A lone tryptophan lies among the aromatic and basic side chains on one face of the target, a cold shock family protein from Pseudomonadota. The binder is an antibody Fv.

Target sequence: MTLGQSASHDYESPLRAAERQGRMAMPNGTVKWFNTTKGYGFIAPEGGGKDVFVHISAVEQAGLTGLSDDQKVTFDLIEGRDGRQMAGNLKPE

Starting design: VH: QVQLQQSGAELMKPGASVKISCKATGYTFTSDVIEWVKQRPGHGLEWIGEIVPYFGYTNYNEKFKGKATFTADTSSNTAYMQLSSLTSEDSAVYYCARGDSSRRNHMDYWGQGTSVTVSS VL: DIKMTQSPSSMYASLGERVTITCKASQDISNELSWFQQKPGKSPKTLIYRASNLFDGVPSRFSGSGSGQDYSLTISSLEYEDMGIYYCLQDDRIPDTFGSGTKLEIK

Folding the sequences together gives this model.
């Protein structure tokens, strides 16, 4: 579906997603990378699977200014409106 | 193999808008990034911005805010850049490039480029 | 914005010669630096990512080095196919910024 869809329309913050879907189990993961000026990064979940998108708003809500490569974290998998999952409720290990 | 195939050359009038496509084959939009780059003779390469197509997240070079708009269609594995209110300063070759998150290779494969010429 | 100062702007070199091109960032970019080659009428091709990693299919005569603010691309033994314009790019901070390019010609 190309018409009426844009990058900004597809984004949903972790807070709004959590309110819709409820909390999931707290997976463990390892930060692959995070860039504070770009405002996003990715977490490799423990046990494998697809990398999980993390937005800077989730990092700030955890009281952090950023994430470091290889940092161990726990997080919720939060579903957005279109079923795409992202990290929320981050906690450093 | 990864390929980025861009739409063809455009001859445009001032004030018009143009939409450039960048179709990815050899991988599916997931965690990777599409970067957009402008090249004019004598101006080198300029980063316009990026989109994470699967999540719709964008970053723009401040210089291009209001000029460029990024979108993506994950069902067709295609990213788009629209340039609005065209002027002669927008005459350039525009590239898309893939940012590979797994190896953290910011621009590993490049499209072939799309020439935009804005007539005076 | 991070300024990338690329040197030299152009150079002539002989076949078989060792060639070094440098980029200096206006601040520490934590090895978030790529090198590209562009031949006339073609798109850029990626040579090196994250300062020192050789991209797939790139000949082993290319190497990258450096850290902090100072980075280099080296061609150990120049070949005819290496003619073109070389660019560095930092992606540590928005906006991403390119060096101004180095035109490499064979004499």
């Amino acid at each position: 579906m190309t018409l009426g869809q844009s990058a900004s329309h597809d984004y949903e913050s972790p807070l709004r997603a959590a309110e819709r879907q409820g909390r999931m189990a707290m997976p463990n993961g390892t930060v692959k990378w995070f860039n504070t000026t770009k405002g996003y990064g990715f977490i490799a979940p423990e046990g494998g699977g697809k990398d999980v998108f993390v937005h800077i708003s989730a990092v700030e809500q955890a009281g952090l200014t950023g994430l470091s490569d290889d940092q161990k974290v726990t997080f919720d998998l939060i579903e957005g409106r279109d079923g795409r999952q992202m990290a929320g409720n981050l906690k450093p290990e | 193999q990864v390929q980025l195939q861009q739409s063809g050359a455009e001859l445009m009038k001032p004030g018009a808008s143009v939409k450039i496509s960048c179709k990815a084959t050899g991988y599916t939009f997931t965690s990777d990034v599409i970067e957009w780059v402008k090249q004019r003779p004598g101006h080198g390469l300029e980063w316009i911005g990026e989109i994470v197509p699967y999540f719709g997240y964008t970053n723009y070079n401040e210089k291009f805010k209001g000029k460029a708009t990024f979108t993506a269609d994950t069902s067709s594995n295609t990213a788009y850049m629209q340039l609005s209110s065209l002027t002669s300063e927008d005459s350039a070759v525009y590239y898309c490039a893939r940012g590979d998150s797994s190896r953290r290779n910011h621009m590993d494969y490049w499209g072939q480029g799309t020439s935009v010429t804005v007539s005076s | 914005d991070i300024k990338m100062t690329q040197s030299p702007s152009s150079m002539y070199a002989s076949l078989g010669e060792r060639v070094t091109i440098t980029c200096k960032a206006s601040q520490d970019i934590s090895n978030e630096l790529s090198w590209f080659q562009q031949k006339p009428g073609k798109s850029p091709k990626t040579l090196i990512y994250r300062a020192s990693n050789l991209f797939d299919g790139v000949p082993s005569r290319f190497s990258g080095s450096g850290s902090g603010q100072d980075y280099s691309l080296t061609i150990s033994s120049l070949e005819y196919e290496d003619m073109g314009i070389y660019y560095c790019l930092q992606d540590d901070r928005i906006p991403d910024t390119f060096g101004s390019g180095t035109k490499l010609e064979i004499k």

Every interface here is a computed model, and every effect on binding is predicted from it, not measured. Binder residues are marked HC (heavy chain) or LC (light chain) and numbered sequentially along each chain; unmarked residues are the target's.

Versus the starting design, the variant with HC Y57D and LC D92L is predicted to be much the weaker binder. HC Tyr57 had rested against Tyr40, Phe53 and His55 and hydrogen-bonded to the Lys38 backbone, while the LC Asp92 backbone bonded to Asn35. No reliable pose emerges, perhaps because a carboxylate suits that aromatic patch poorly.

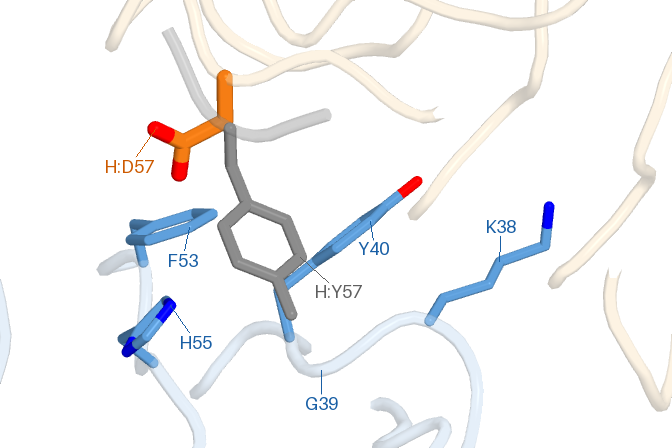
HC Y57D, with the old side chain gray, the new one orange, and target residues including Tyr40, Phe53 and His55 blue. Each close-up shows one of several predicted models, with close polar atoms joined by dashes; the text follows the consensus of the predictions, so the two can differ.

Together, HC F55L, HC R104Y, LC D92T and LC I94W are expected to leave the binder binding far less tightly. The original residues met Phe53, Arg84, Trp33, Asp69, Asn35, Thr37 and Lys38. With so much disturbed and no dependable model of the complex, no single edit can be blamed.

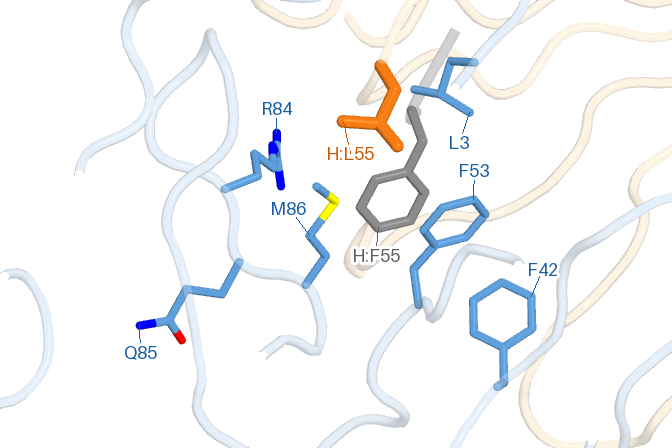
HC F55L beside Phe42, Phe53, Arg84 and Met86.

The form with HC S31F, HC R104V, HC H106E and LC D96Y is predicted to grip the target far less tightly. Its placement is uncertain, but it gives up the side chains behind two salt bridges, HC Arg104 to Asp69 and LC Asp96 to Lys38. Leaving that lysine short of a partner may contribute.

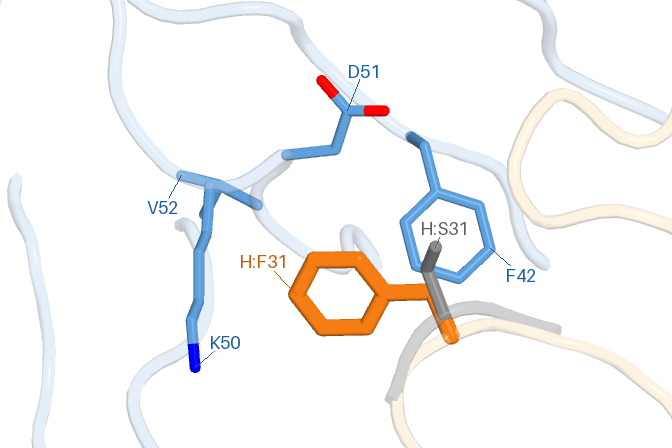
HC S31F near Phe42, Lys50 and Asp51, with the variant laid onto the earlier design's pose.

Carrying HC V33S and LC I94V, the binder forms a modelled interaction stronger than that of the starting design. LC Val94 still lies against Thr37 and Lys38 and adds a backbone hydrogen bond to Thr37. HC Ser33 only grazes Tyr40, and HC Glu50 loses its bonds to Lys38 and Tyr40, so the contacts explain the gain poorly. This becomes the running best.

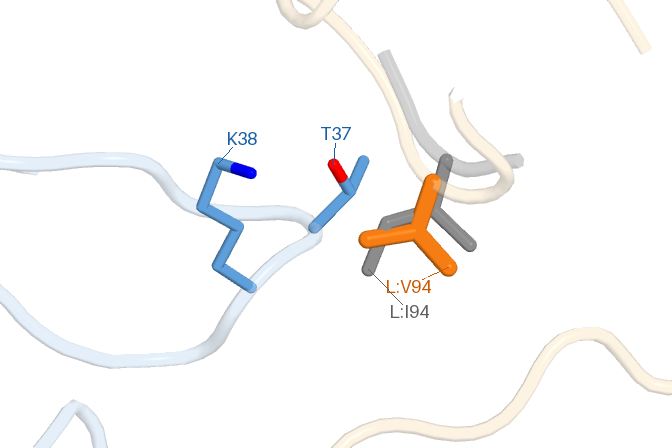
LC I94V beside Thr37 and Lys38.

Applied to this binder, HC S31F, HC Y54F, HC G56W and HC S102T are predicted to be detrimental to binding. Contacts with Phe42, Arg84 and Lys32 persist, while HC Trp56 finds no steady partner. Replacing a loop glycine may strain the backbone, though the contacts show no clear cause.

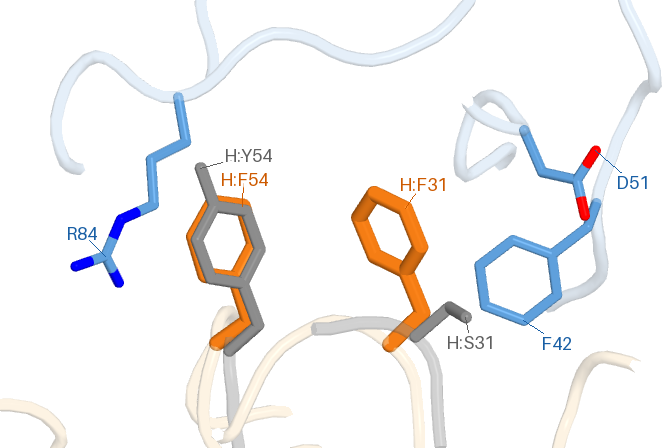
HC Y54F and HC S31F with Phe42, Asp51 and Arg84.

Following HC S31D, HC F55M, HC Y57L and HC S101L, the binder is predicted to bind more strongly. In a shifted pose, HC Asp31 trades contact with Phe42 for salt bridges to Lys50 and Arg84. HC Met55 keeps Phe53 and also reaches Arg81 and Met86, while HC Leu57 retains only Tyr40. HC Leu101 spans Trp33, Tyr40 and Phe42, where serine packed against Phe42 alone. Charge pairing and better cover of the aromatic rings plausibly both help, and all four edits are carried forward.

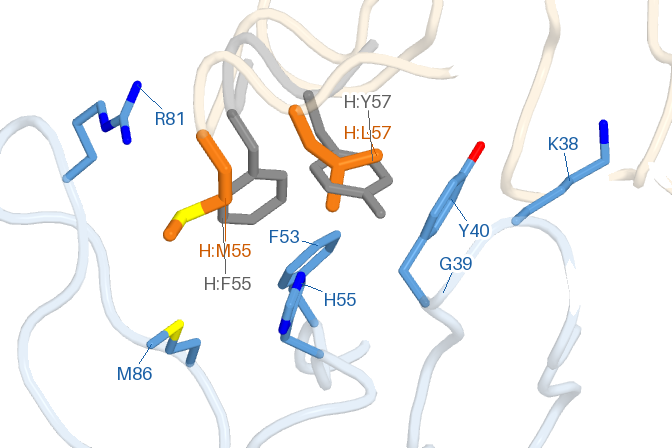
HC Y57L and HC F55M among Tyr40, Phe53, His55, Arg81 and Met86.

Versus the running best, the variant with HC Y54F and LC R93N is predicted to be about as good a binder. Without the hydroxyl, HC Phe54 loses a hydrogen bond to the Gln85 backbone but stays on Phe53 and Arg84 and adds Met86. LC Asn93 largely lets go of Thr37. Neither lost contact seems essential, and the running best stands.

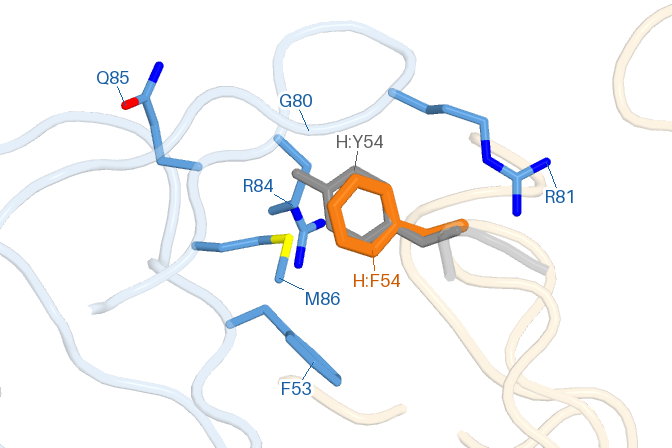
HC Y54F with Phe53, Arg84, Gln85 and Met86.

HC Y54D and HC S102Y are expected to leave the binder binding about as tightly. HC Asp54 gives up Phe53 and Gln85 but holds Arg84, while HC Tyr102 adds packing against Lys32 and Asp51. Loss and gain may cancel, and neither edit is kept.

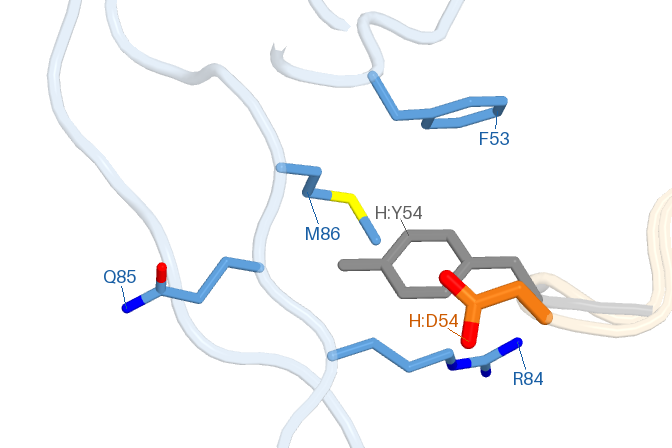
HC Y54D near Phe53, Arg84 and Gln85.

The form with HC S33V and HC M55D is computed to grip the target far less tightly, and it settles into no trustworthy pose. HC Val33 was accommodated in the starting design, so suspicion falls more on HC Asp55, which puts a charge where methionine lay against Phe53, Arg81 and Met86.

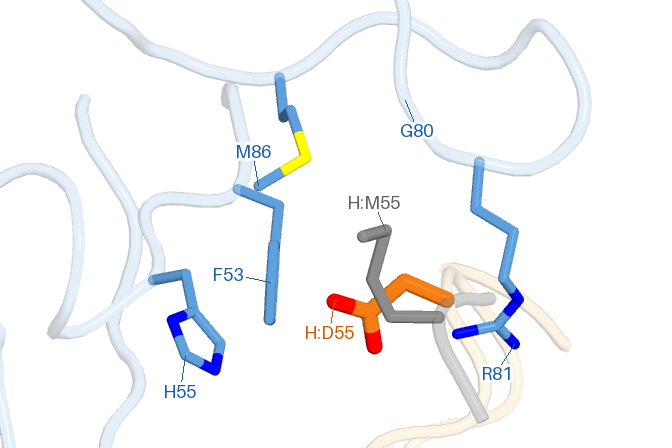
HC M55D beside Phe53, Arg81 and Met86.

Carrying HC T30Q, HC L57M, HC L101R and HC R104L, the binder forms a predicted interaction far weaker than that of the running best. HC Gln30 and HC Met57 add contacts, and HC Leu104 exchanges the Asp69 salt bridge for packing against Lys32. HC Arg101, however, keeps only Phe42 of leucine's three aromatic partners and loses the backbone bond to Trp33, suggesting that a charged side chain fits badly there.

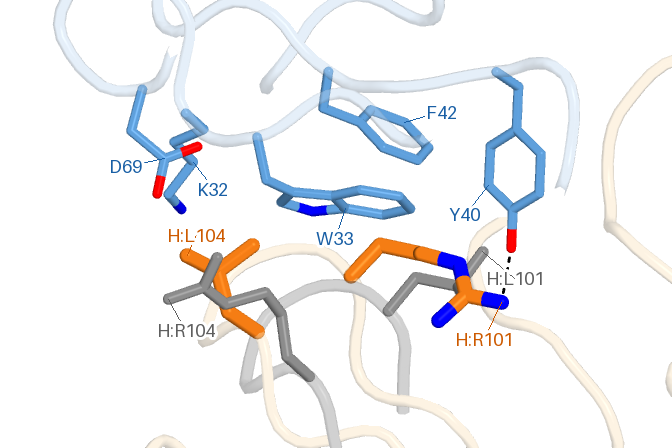
HC L101R and HC R104L with Lys32, Trp33, Tyr40, Phe42 and Asp69.

Applied together, HC E50D, HC Y54N, HC R104F and LC D92S are predicted to be severely detrimental. No credible pose is available to show why. The shorter HC Asp50 might fail to reach Lys38 and Tyr40 as glutamate did, and HC Asn54 lacks the ring that met Phe53.

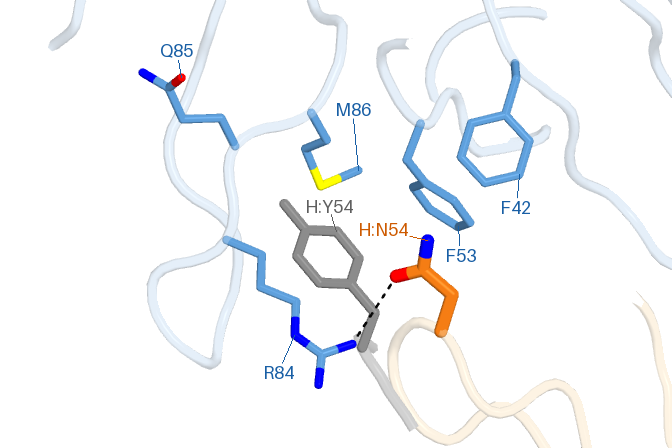
HC Y54N near Phe42, Phe53 and Arg84.

Following HC Y54F, HC R104N, LC D91S and LC R93N, the binder is expected to bind more strongly. HC Asn104 stays against Trp33 without the Asp69 salt bridge, and LC Ser91 makes a backbone hydrogen bond to Asn35, which aspartate only brushed. Elsewhere, HC Thr30 bonds to Arg84 and HC Ser102 to Asp51. Since HC Y54F and LC R93N were neutral as a pair, the gain likely involves one or both of the other edits. All four enter the running best.

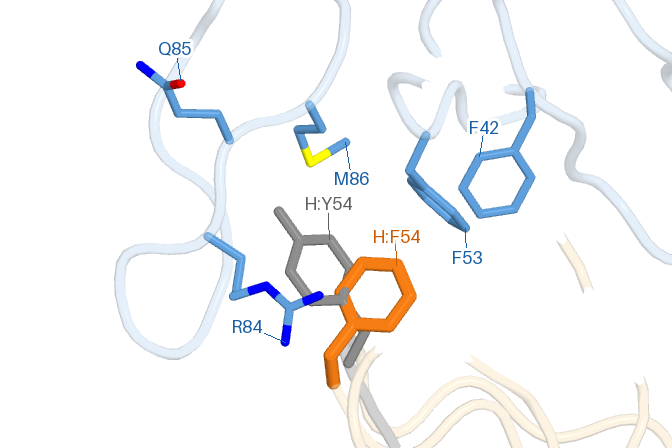
HC Y54F with Phe42, Phe53, Arg84 and Gln85.

Versus this running best, the variant with HC D31N, HC N105I, HC H106G and LC N93K is modelled as a roughly equal binder. HC Asn31 forfeits the salt bridges to Lys50 and Arg84, so these may matter less than they appear to. The other positions hardly engage the target before or after. Nothing is carried forward.

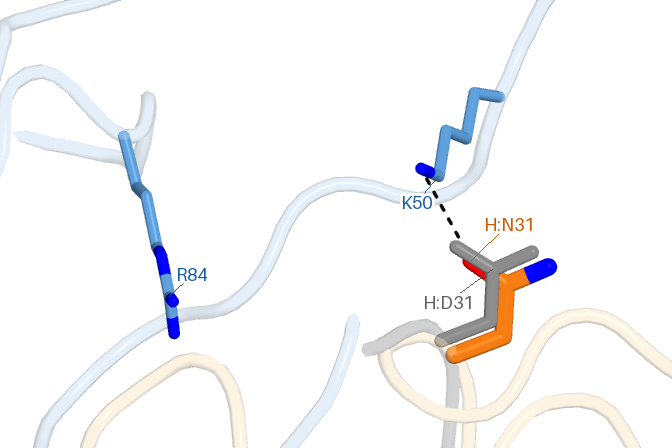
HC D31N with Lys50 and Arg84.

HC L101I, HC S102T, LC S91N and LC N93H are predicted to leave the binder binding less tightly. HC Ile101 keeps its backbone bond to Trp33 but no longer packs against it, perhaps because it branches closer to the backbone. HC Thr102 touches Phe42 but loses serine's side-chain bonds to Lys32 and Asp51. Contacts at the edited LC positions change little.

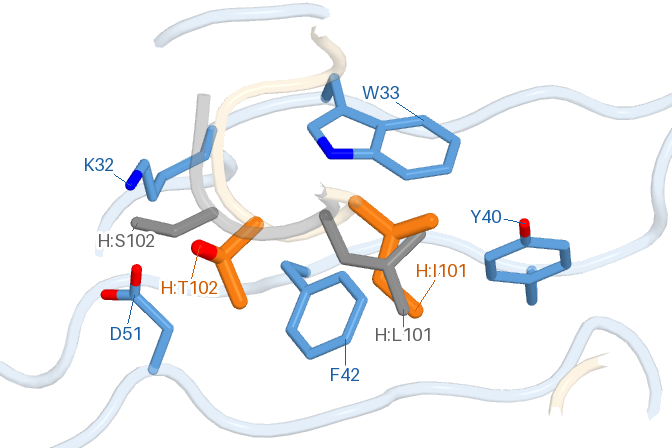
HC L101I and HC S102T among Lys32, Trp33, Tyr40, Phe42 and Asp51.

The form with HC E50V and HC L101V is expected to grip the target far less tightly. Both edits retreat from Tyr40: HC Val50 cannot make glutamate's hydrogen bond, and HC Val101 reaches only Trp33 and Phe42. Uncovering that tyrosine is a likely cost, alongside the loss of HC Ser102's side-chain bonds.

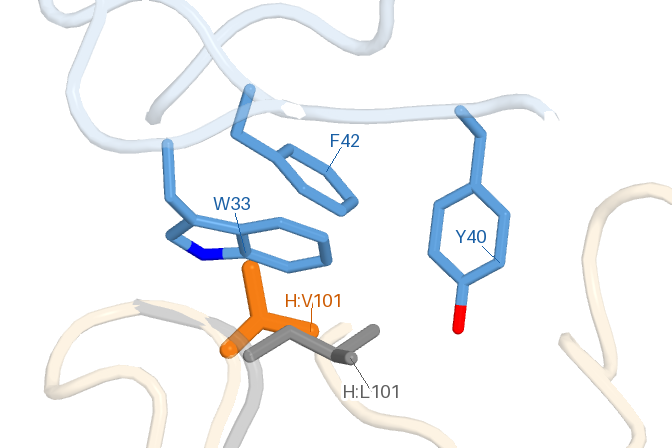
HC L101V beside Trp33, Tyr40 and Phe42.

Carrying HC F54Y, HC L101P, HC N104R and LC V94L, the binder forms a computed interaction far weaker than that of the running best. The two reversions restore bonds to Gln85 and Asp69, but HC Pro101 loses Tyr40 and LC Leu94 loses Lys38. Hydrogen bonds from HC Met55 and HC Ser102 also disappear, so the damage may be spread widely.

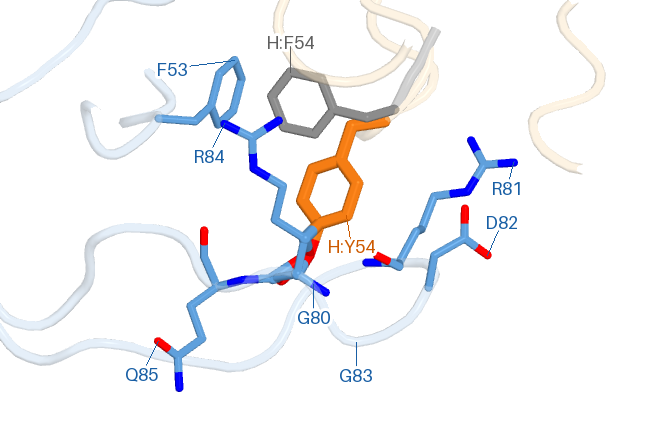
HC F54Y near Phe53, Asp82, Arg84 and Gln85.

Applied to the running best, HC D31S, HC L57F, HC L101A and HC N104R are predicted to be strongly detrimental. The pose moves, HC Ser31 makes no salt bridges, and HC Ala101 packs against Phe42 alone. The wider contacts of HC Phe57 and the recovered Asp69 salt bridge apparently cannot compensate.

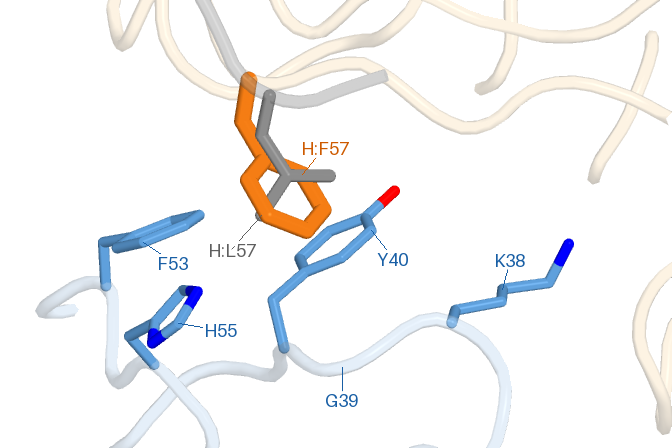
HC L57F with Lys38, Tyr40, Phe53 and His55.

Following HC T30S, HC L101F, HC S102T and LC N93H, the binder is predicted to bind about as strongly as before. HC Phe101 covers Trp33, Tyr40 and Phe42 as leucine did, which may be why losing the HC Thr30 bond to Arg84 and the side-chain bonds of HC Ser102 is tolerated. The edits are not adopted.

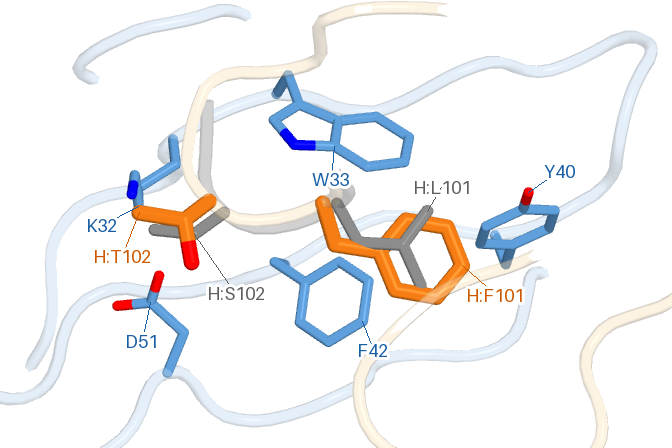
HC L101F and HC S102T with Lys32, Trp33, Tyr40, Phe42 and Asp51.

The best design overall carries HC S31D, V33S, Y54F, F55M, Y57L, S101L and R104N, with LC D91S, R93N and I94V. It is predicted to bind far more strongly than the starting design, and its interface is modelled with confidence.

Final design: VH: QVQLQQSGAELMKPGASVKISCKATGYTFTDDSIEWVKQRPGHGLEWIGEIVPFMGLTNYNEKFKGKATFTADTSSNTAYMQLSSLTSEDSAVYYCARGDLSRNNHMDYWGQGTSVTVSS VL: DIKMTQSPSSMYASLGERVTITCKASQDISNELSWFQQKPGKSPKTLIYRASNLFDGVPSRFSGSGSGQDYSLTISSLEYEDMGIYYCLQSDNVPDTFGSGTKLEIK

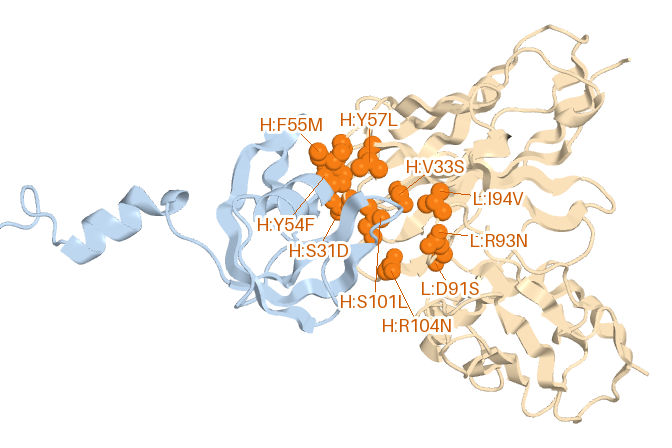
The whole final complex, with the target pale blue, the binder pale orange and side chains that differ from the start as orange spheres.

Because edits always came in groups, the preferences at each position are inferences. The predictions most clearly favor a large hydrophobic side chain at HC 101, leucine or phenylalanine, that covers Trp33, Tyr40 and Phe42 together. Around it, they favor HC Glu50 hydrogen-bonding to Tyr40, HC Leu57 against the same ring, and a flexible nonpolar HC Met55 against Phe53 and Met86. HC Asn104 suffices beside Trp33, with no need for a salt bridge to Asp69. In the light chain, compact LC Ser91 and LC Val94 join LC Asp92 in backbone bonds to Asn35 and Thr37, while LC Asp96 pairs with Lys38. HC 31, HC 54, HC 102 and LC 93 appear more forgiving.

The predictions disfavor designs with aspartate at HC 55 or HC 57, a shortened side chain at HC 50, or a small, beta-branched or charged residue at HC 101 that leaves part of the target's aromatic cluster uncovered.